User: How can a nanobody cover a surface where greasy side chains lie among tyrosines and charged groups, when burying the polar ones costs them their water? The target is a Por secretion system C-terminal sorting domain-containing protein from Bacteroidaceae.

Target sequence: MDKRSNKTFEFQLDTEKGVLCLSDLLINTMVYLYNDNGYLQVKELCISSSLTLELPKRGTYVLVILHPASEVVVRRIIY

Starting nanobody: QVQLVESGGGLVQPGRSLRLSCAASGYTYAIILMAWYRQAPGKQRELVASILRAGATKYADSVKGRFTISRDNGKNTVYLQMNSLKPEDTAVYYCNVDNTDYWGQGTQVTVSS

Here is the predicted structure of the unmutated complex.
């Protein structure tokens, strides 16, 4: 059980392939992924309950989940 | 050591404006999310506005169109421009970075005749 996702979504990282899978997203959720230098890598509007992101390099990323109906979520992802 | 210092609060009449500032210091990493929260007596702390490093913003419904959040990434400073203030905006305003559990003293905003 992901204790940091007790809100509106779940995420799993495939550490071999560098694939981050998000599920149980609210429709029209904005998903942002920043690298460890603060540069934006991904900006996606999710129109379904799931989204898959590929992480281009090993390193630390910051995932931000933004939706009008929920609190902003900030998660650090280590790949 | 990290530090958050809020300023710019005060006592103002309804319909007037205030501009809040919050300087974040002691951080050795890029701050991604900056936010303003407020807490009125007897109420829970609530999100007012948030802003991402790249500029995307979110506002509570009660402040949309009246409040504007902005940030200066070079100074690690977040601002809140509060226009058309109402008595219901009376609260202690706190800034927060990256949804951490660390909070500063806050700055009191009082809107009263």

Expert: It needs a close fit, and partners for the polar groups it buries. The structures and binding effects here are all computed, not measured. Numbering is sequential along each chain, without an antibody scheme, and each mutant is built on and compared with the best design so far.

User: How does binding shift, if at all, with proline in place of the binder's Ile32?

Expert: It is predicted to fall sharply. Ile32, in CDR1, rests against target Tyr34 and Val62, whereas the mutant has no reliable placement. Proline probably shortens that nonpolar reach and constrains the loop.

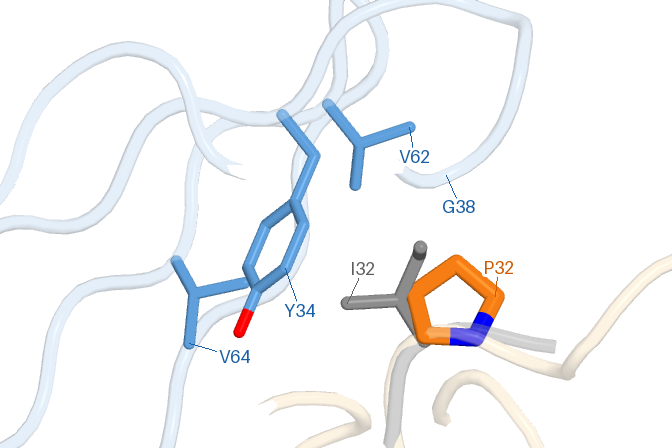
Proline in place of Ile32, overlaid on the earlier pose near target Tyr34 and Val62, with the old side chain gray, the new one orange and target residues blue. Here and below, any dashes link polar atoms that lie close in one sampled model; only those that persist from model to model count as bonds in the text.

User: Is the mutant with histidine in place of Arg53 predicted to be the better binder?

Expert: No, predicted worse. Arg53, in CDR2, lies against target Gly38, and with histidine the binding position becomes uncertain. A short ring may cover that loop less well than a long, flexible chain.

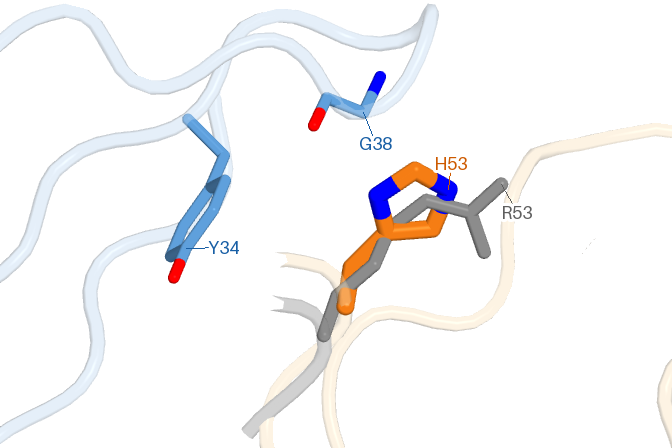
Histidine in place of Arg53, near target Tyr34 and Gly38.

User: Would proline in place of Asp98 hurt how the binder sticks?

Expert: Yes, it's predicted to hurt badly. Asp98, in CDR3, forms a salt bridge with target Arg76. Proline cannot pair with that positive charge and may distort the loop; no dependable arrangement emerges.

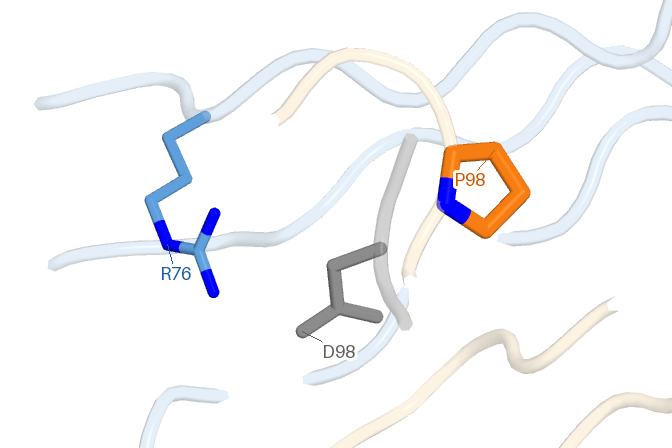
Proline in place of Asp98, overlaid on the earlier pose near target Arg76.

User: How does binding shift with tryptophan in place of Leu52?

Expert: Downward, by prediction. Leu52, in CDR2, nestles against target Tyr32 and Val64. The mutant cannot be placed with confidence, perhaps because the double ring needs more room.

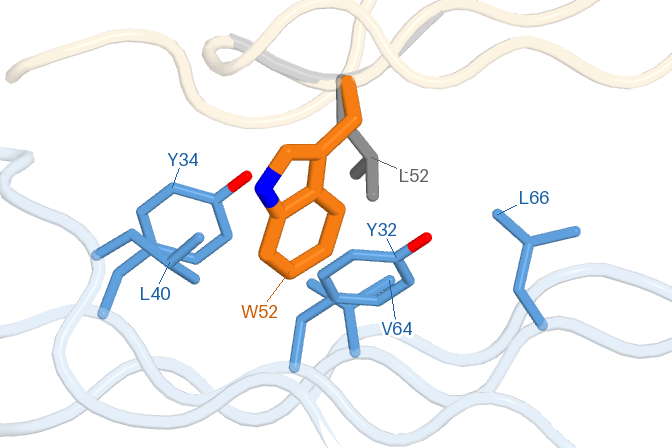
Tryptophan in place of Leu52, overlaid on the earlier pose near target Tyr32 and Val64.

User: Is aspartate in place of Ala56 expected to make a better binder?

Expert: Yes, predicted better. Ala56, in CDR2, only grazes target Tyr32 and Leu66. Aspartate leans on Tyr32, hydrogen-bonds to it and forms a salt bridge with target Lys43, so these partners plausibly repay the cost of shedding water. The replacement is carried forward.

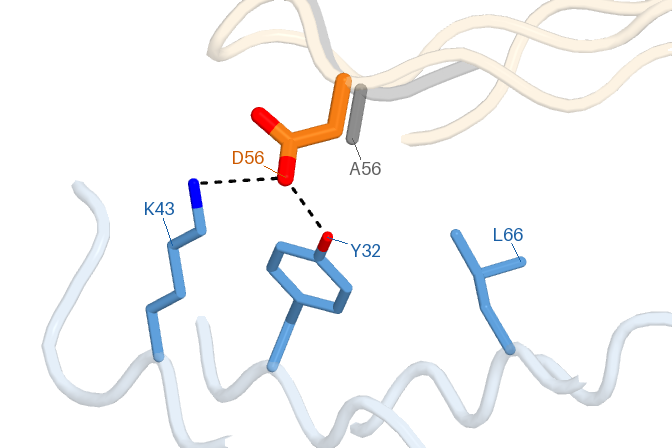
Aspartate in place of Ala56, near target Tyr32, Lys43 and Leu66.

User: Would valine in place of Ile32, together with tyrosine in place of Asp56, hurt binding?

Expert: Yes, severely in the prediction, which leaves the docking unresolved. Valine offers less surface to target Tyr34 and Val62, while tyrosine removes the charge facing target Lys43. Either or both could be responsible.

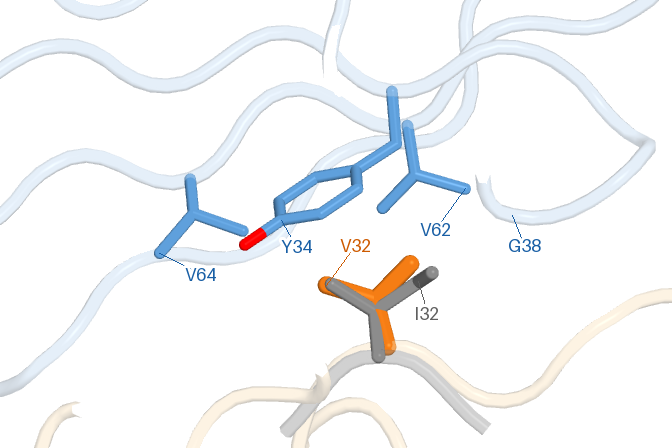
Valine in place of Ile32, near target Tyr34 and Val62.

User: What happens to binding with tyrosine in place of Leu33?

Expert: It is predicted to rise. Both side chains at this CDR1 position contact target Val72 and Val74, and binder Ala54 now also meets target Tyr34. The ring may cover the valines differently or nudge the fit. Tyr33 joins Asp56 in the best design so far.

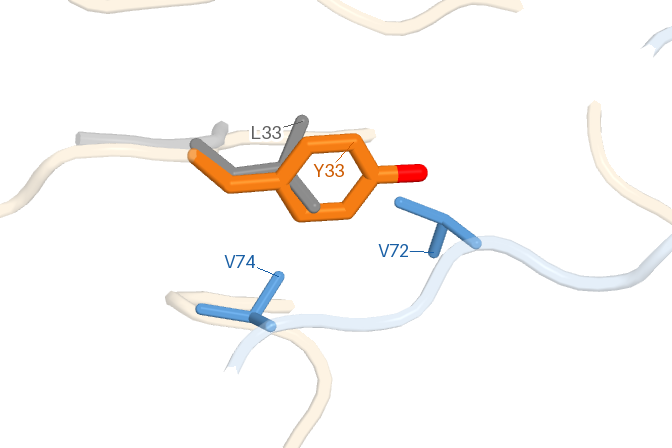
Tyrosine in place of Leu33, near target Val72 and Val74.

User: Is the mutant with alanine back in place of Asp56 the better binder?

Expert: No, predicted worse. Alanine still touches target Tyr32 but loses the hydrogen bond and the salt bridge to target Lys43. A new contact between binder Leu52 and target Tyr34 apparently does not compensate.

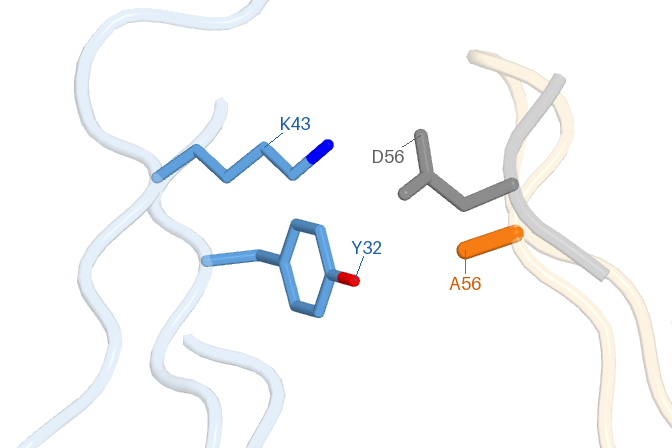
Alanine in place of Asp56, near target Tyr32 and Lys43.

User: Would tryptophan in place of Leu52 hurt, now that Tyr33 and Asp56 are present?

Expert: Yes, it's predicted to hurt greatly. Leucine's fit against target Tyr32 and Val64 gives way to an uncertain complex, again suggesting crowding.

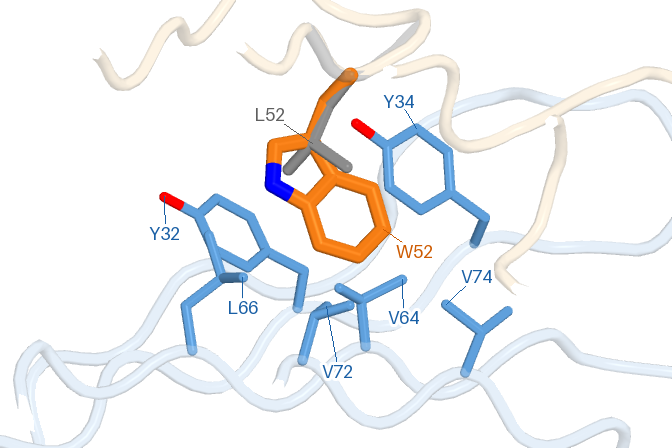
Tryptophan in place of Leu52, overlaid on the earlier pose near target Tyr32, Val64 and Leu66.

User: How does binding shift with glycine in place of Asp56?

Expert: Steeply downward, by prediction. Glycine merely brushes target Tyr32, with neither the hydrogen bond nor the bridge to target Lys43. It lacks even alanine's methyl group and may also loosen the loop.

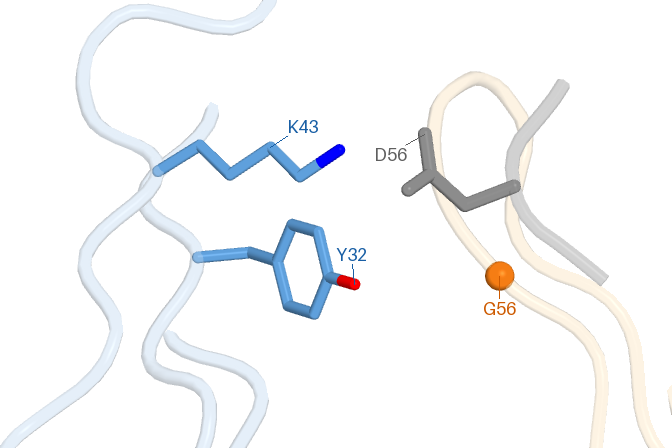
Glycine in place of Asp56, near target Tyr32 and Lys43.

User: Does phenylalanine in place of Leu52 make a better binder?

Expert: No, predicted far worse, with no trustworthy placement. Phenylalanine is nonpolar like leucine, so the trouble beside target Tyr32 and Val64 is probably its larger, flat shape.

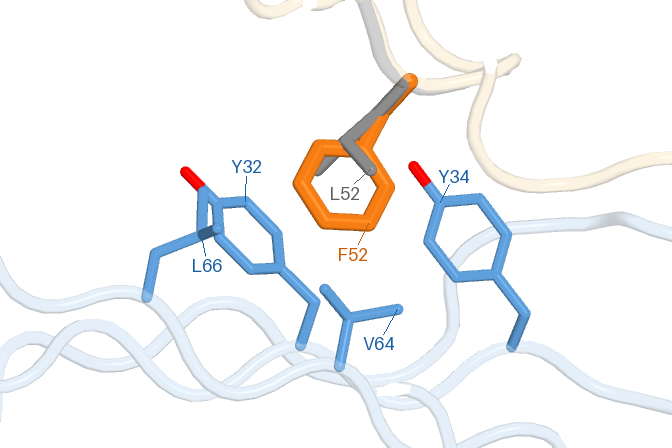
Phenylalanine in place of Leu52, overlaid on the earlier pose near target Tyr32 and Val64.

User: Would tyrosine in place of Asp98 hurt binding?

Expert: Yes, a large loss is predicted, and the docking becomes doubtful. Tyrosine spares the backbone proline's constraint, yet both give up the salt bridge to target Arg76, which suggests that the negative charge matters.

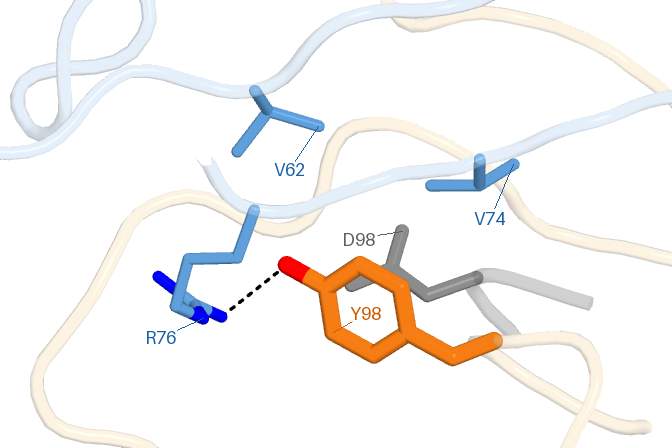
Tyrosine in place of Asp98, near target Val74 and Arg76.

User: How does binding shift with isoleucine in place of Ser50 and aspartate in place of Ala54?

Expert: Upward, by prediction. Both sit in CDR2. Ser50 has no lasting target contact, while isoleucine just reaches target Leu66. Ala54 hydrogen-bonds to target Tyr34 through its backbone; aspartate bonds through its side chain and keeps the packing against Tyr34 and target Leu40. Binder Ile32 also gains contact with target Gly38. Neither replacement can take sole credit, and both are carried forward.

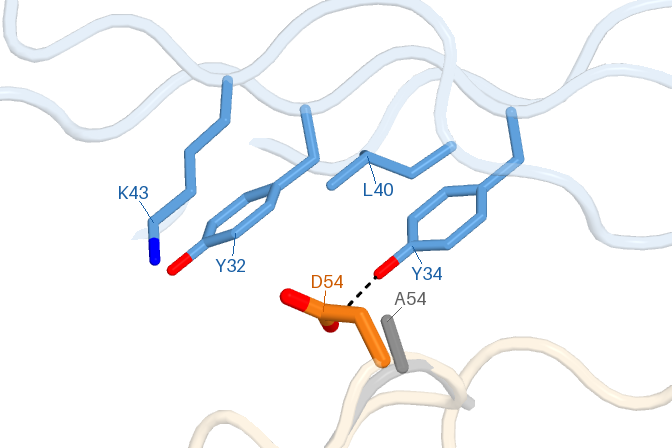
Aspartate in place of Ala54, near target Tyr34, Leu40 and Lys43.

User: With those aboard, is phenylalanine in place of Leu52 the better choice?

Expert: No, predicted much worse. Leucine still lies against target Tyr32 and Val64, and the mutant again finds no convincing position. The neighboring replacements seem not to make room for a ring.

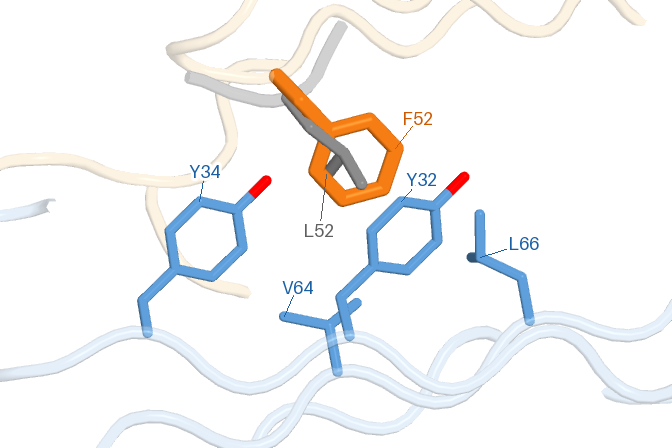
Phenylalanine in place of Leu52, near target Tyr32, Tyr34 and Val64.

User: Would lysine in place of Asp54 hurt binding?

Expert: Yes, it's predicted to hurt. Lysine keeps the packing with target Tyr34 and Leu40, but the hydrogen bond to Tyr34 reverts to the backbone. Binder Ile50, Leu52 and Lys58 gain contacts without rescuing it. Losing the side-chain bond, or bringing positive charge near target Lys43, could be the cause.

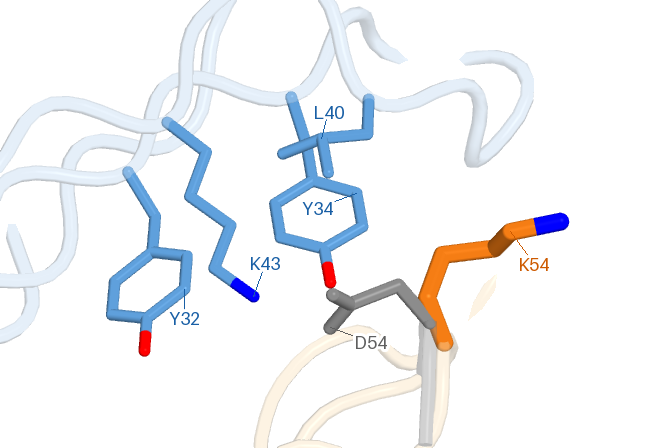
Lysine in place of Asp54, near target Tyr34, Leu40 and Lys43.

User: What happens to binding with arginine in place of Asn96?

Expert: It is predicted to drop sharply. Neither side chain at this CDR3 position holds a steady target contact. Binder Lys58 gains a hydrogen bond to the backbone of target Ser70, but binder Tyr29 loses its packing with target Arg76, and binder Asn99 with target Val74. The damage may be indirect, through displaced loops.

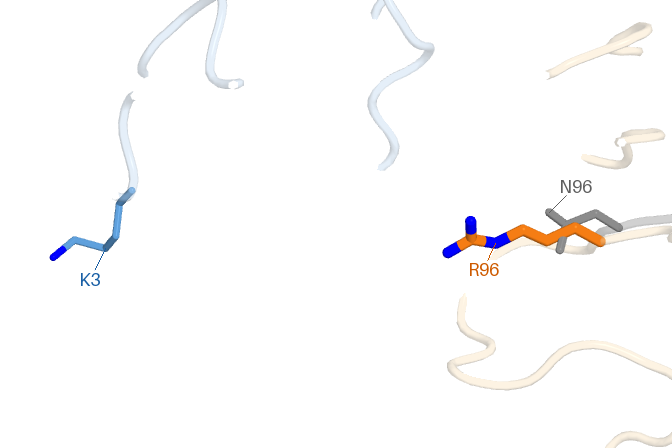
Arginine in place of Asn96, with target Lys3.

User: Is tryptophan in place of Leu52 better in the design carrying Ile50 and Asp54?

Expert: No, predicted far worse. Leucine's contacts with target Tyr32 and Val64 again yield to an unsettled complex, consistent with a space too tight for aromatic side chains.

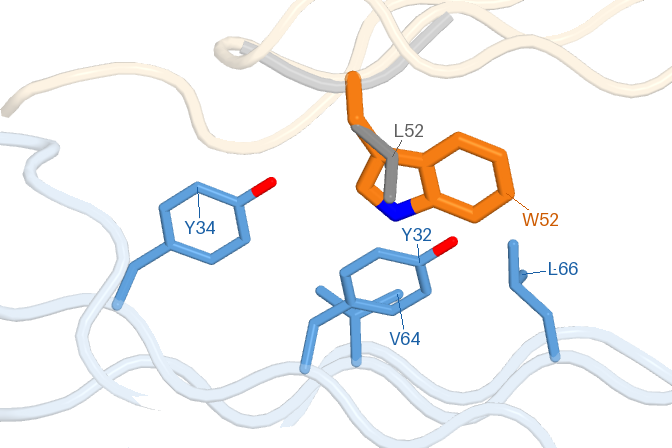
Tryptophan in place of Leu52, overlaid on the earlier pose near target Tyr32, Tyr34 and Val64.

User: Would glutamine in place of Asp56 hurt binding?

Expert: Yes, it's predicted to hurt considerably. Glutamine keeps the packing and hydrogen bond with target Tyr32 but loses the salt bridge to target Lys43. Binder Ile50 settles against target Leu66, while binder Asp54 leaves target Leu40. Charge therefore looks important, though glutamine's extra length may contribute.

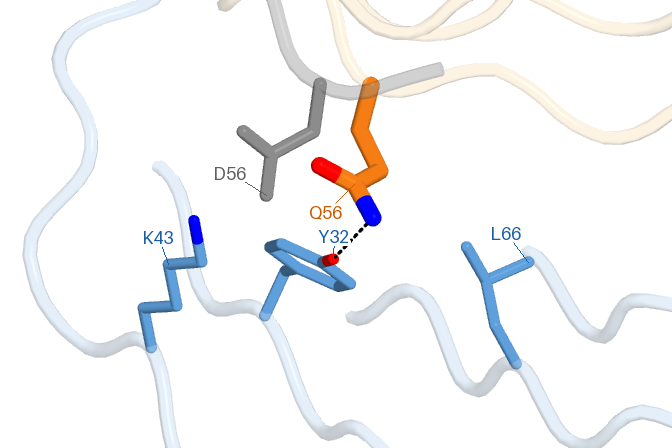
Glutamine in place of Asp56, near target Tyr32, Lys43 and Leu66.

User: How does binding shift with methionine in place of Tyr33?

Expert: It is predicted to shift upward. Methionine keeps the contacts with target Val72 and Val74, and binder Lys58 gains a hydrogen bond to the backbone of target Ser70. A flexible chain may mold better to the valines, but the contacts alone do not explain why methionine beats tyrosine and tyrosine beats leucine. The replacement is kept.

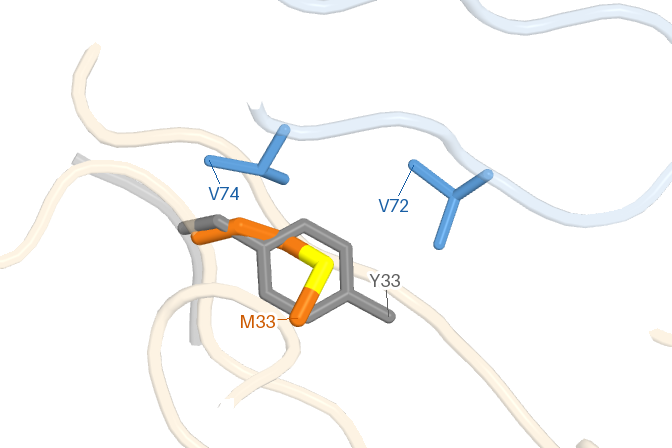
Methionine in place of Tyr33, near target Val72 and Val74.

User: Which design comes out best overall?

Expert: That methionine mutant, which differs from the start by Met33, Ile50, Asp54 and Asp56. It is predicted to bind far better than the starting nanobody, with a confidently modelled interface.

Final sequence: QVQLVESGGGLVQPGRSLRLSCAASGYTYAIIMMAWYRQAPGKQRELVAIILRDGDTKYADSVKGRFTISRDNGKNTVYLQMNSLKPEDTAVYYCNVDNTDYWGQGTQVTVSS

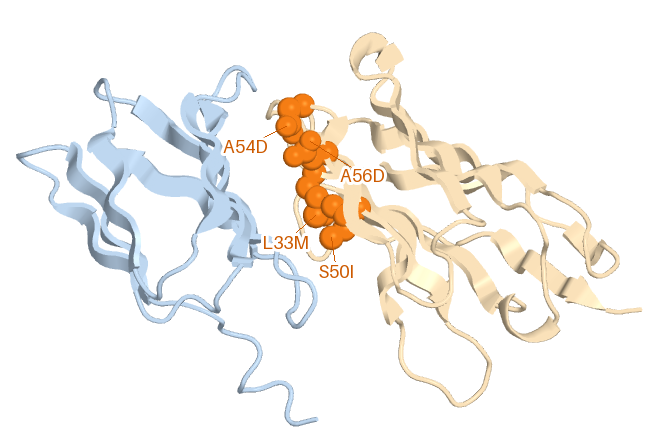
The final complex, with the target pale blue, the binder pale orange and side chains that differ from the start as orange spheres.

User: What does this target want from a binder?

Expert: The predictions favor well-fitted nonpolar side chains over its strands, flanked by acids. On the binder, that means Leu52 against target Tyr32, Val64 and Leu66; Ile32 against target Tyr34, Gly38 and Val62; and Met33 over target Val72 and Val74, where a ring is also tolerated.

They favor binder Asp56 facing target Lys43 and Tyr32, and binder Asp98 facing target Arg76. Binder Asp54 bonds to target Tyr34 and binder Ile50 ends up against target Val72, although their benefit is seen only as a pair. Binder Arg53 covers target Gly38 and fares better than histidine.

Other modelled contacts go untested by replacement: binder Lys58 bonds to the backbone of target His67 and Ser70, binder Asn99 to that of target Val72, and binder Tyr27 and Tyr29 meet target Arg76.

The predictions argue against aromatic rings at binder position 52, proline at 32, removing the acid at 56 or 98, lysine at 54 and arginine at 96.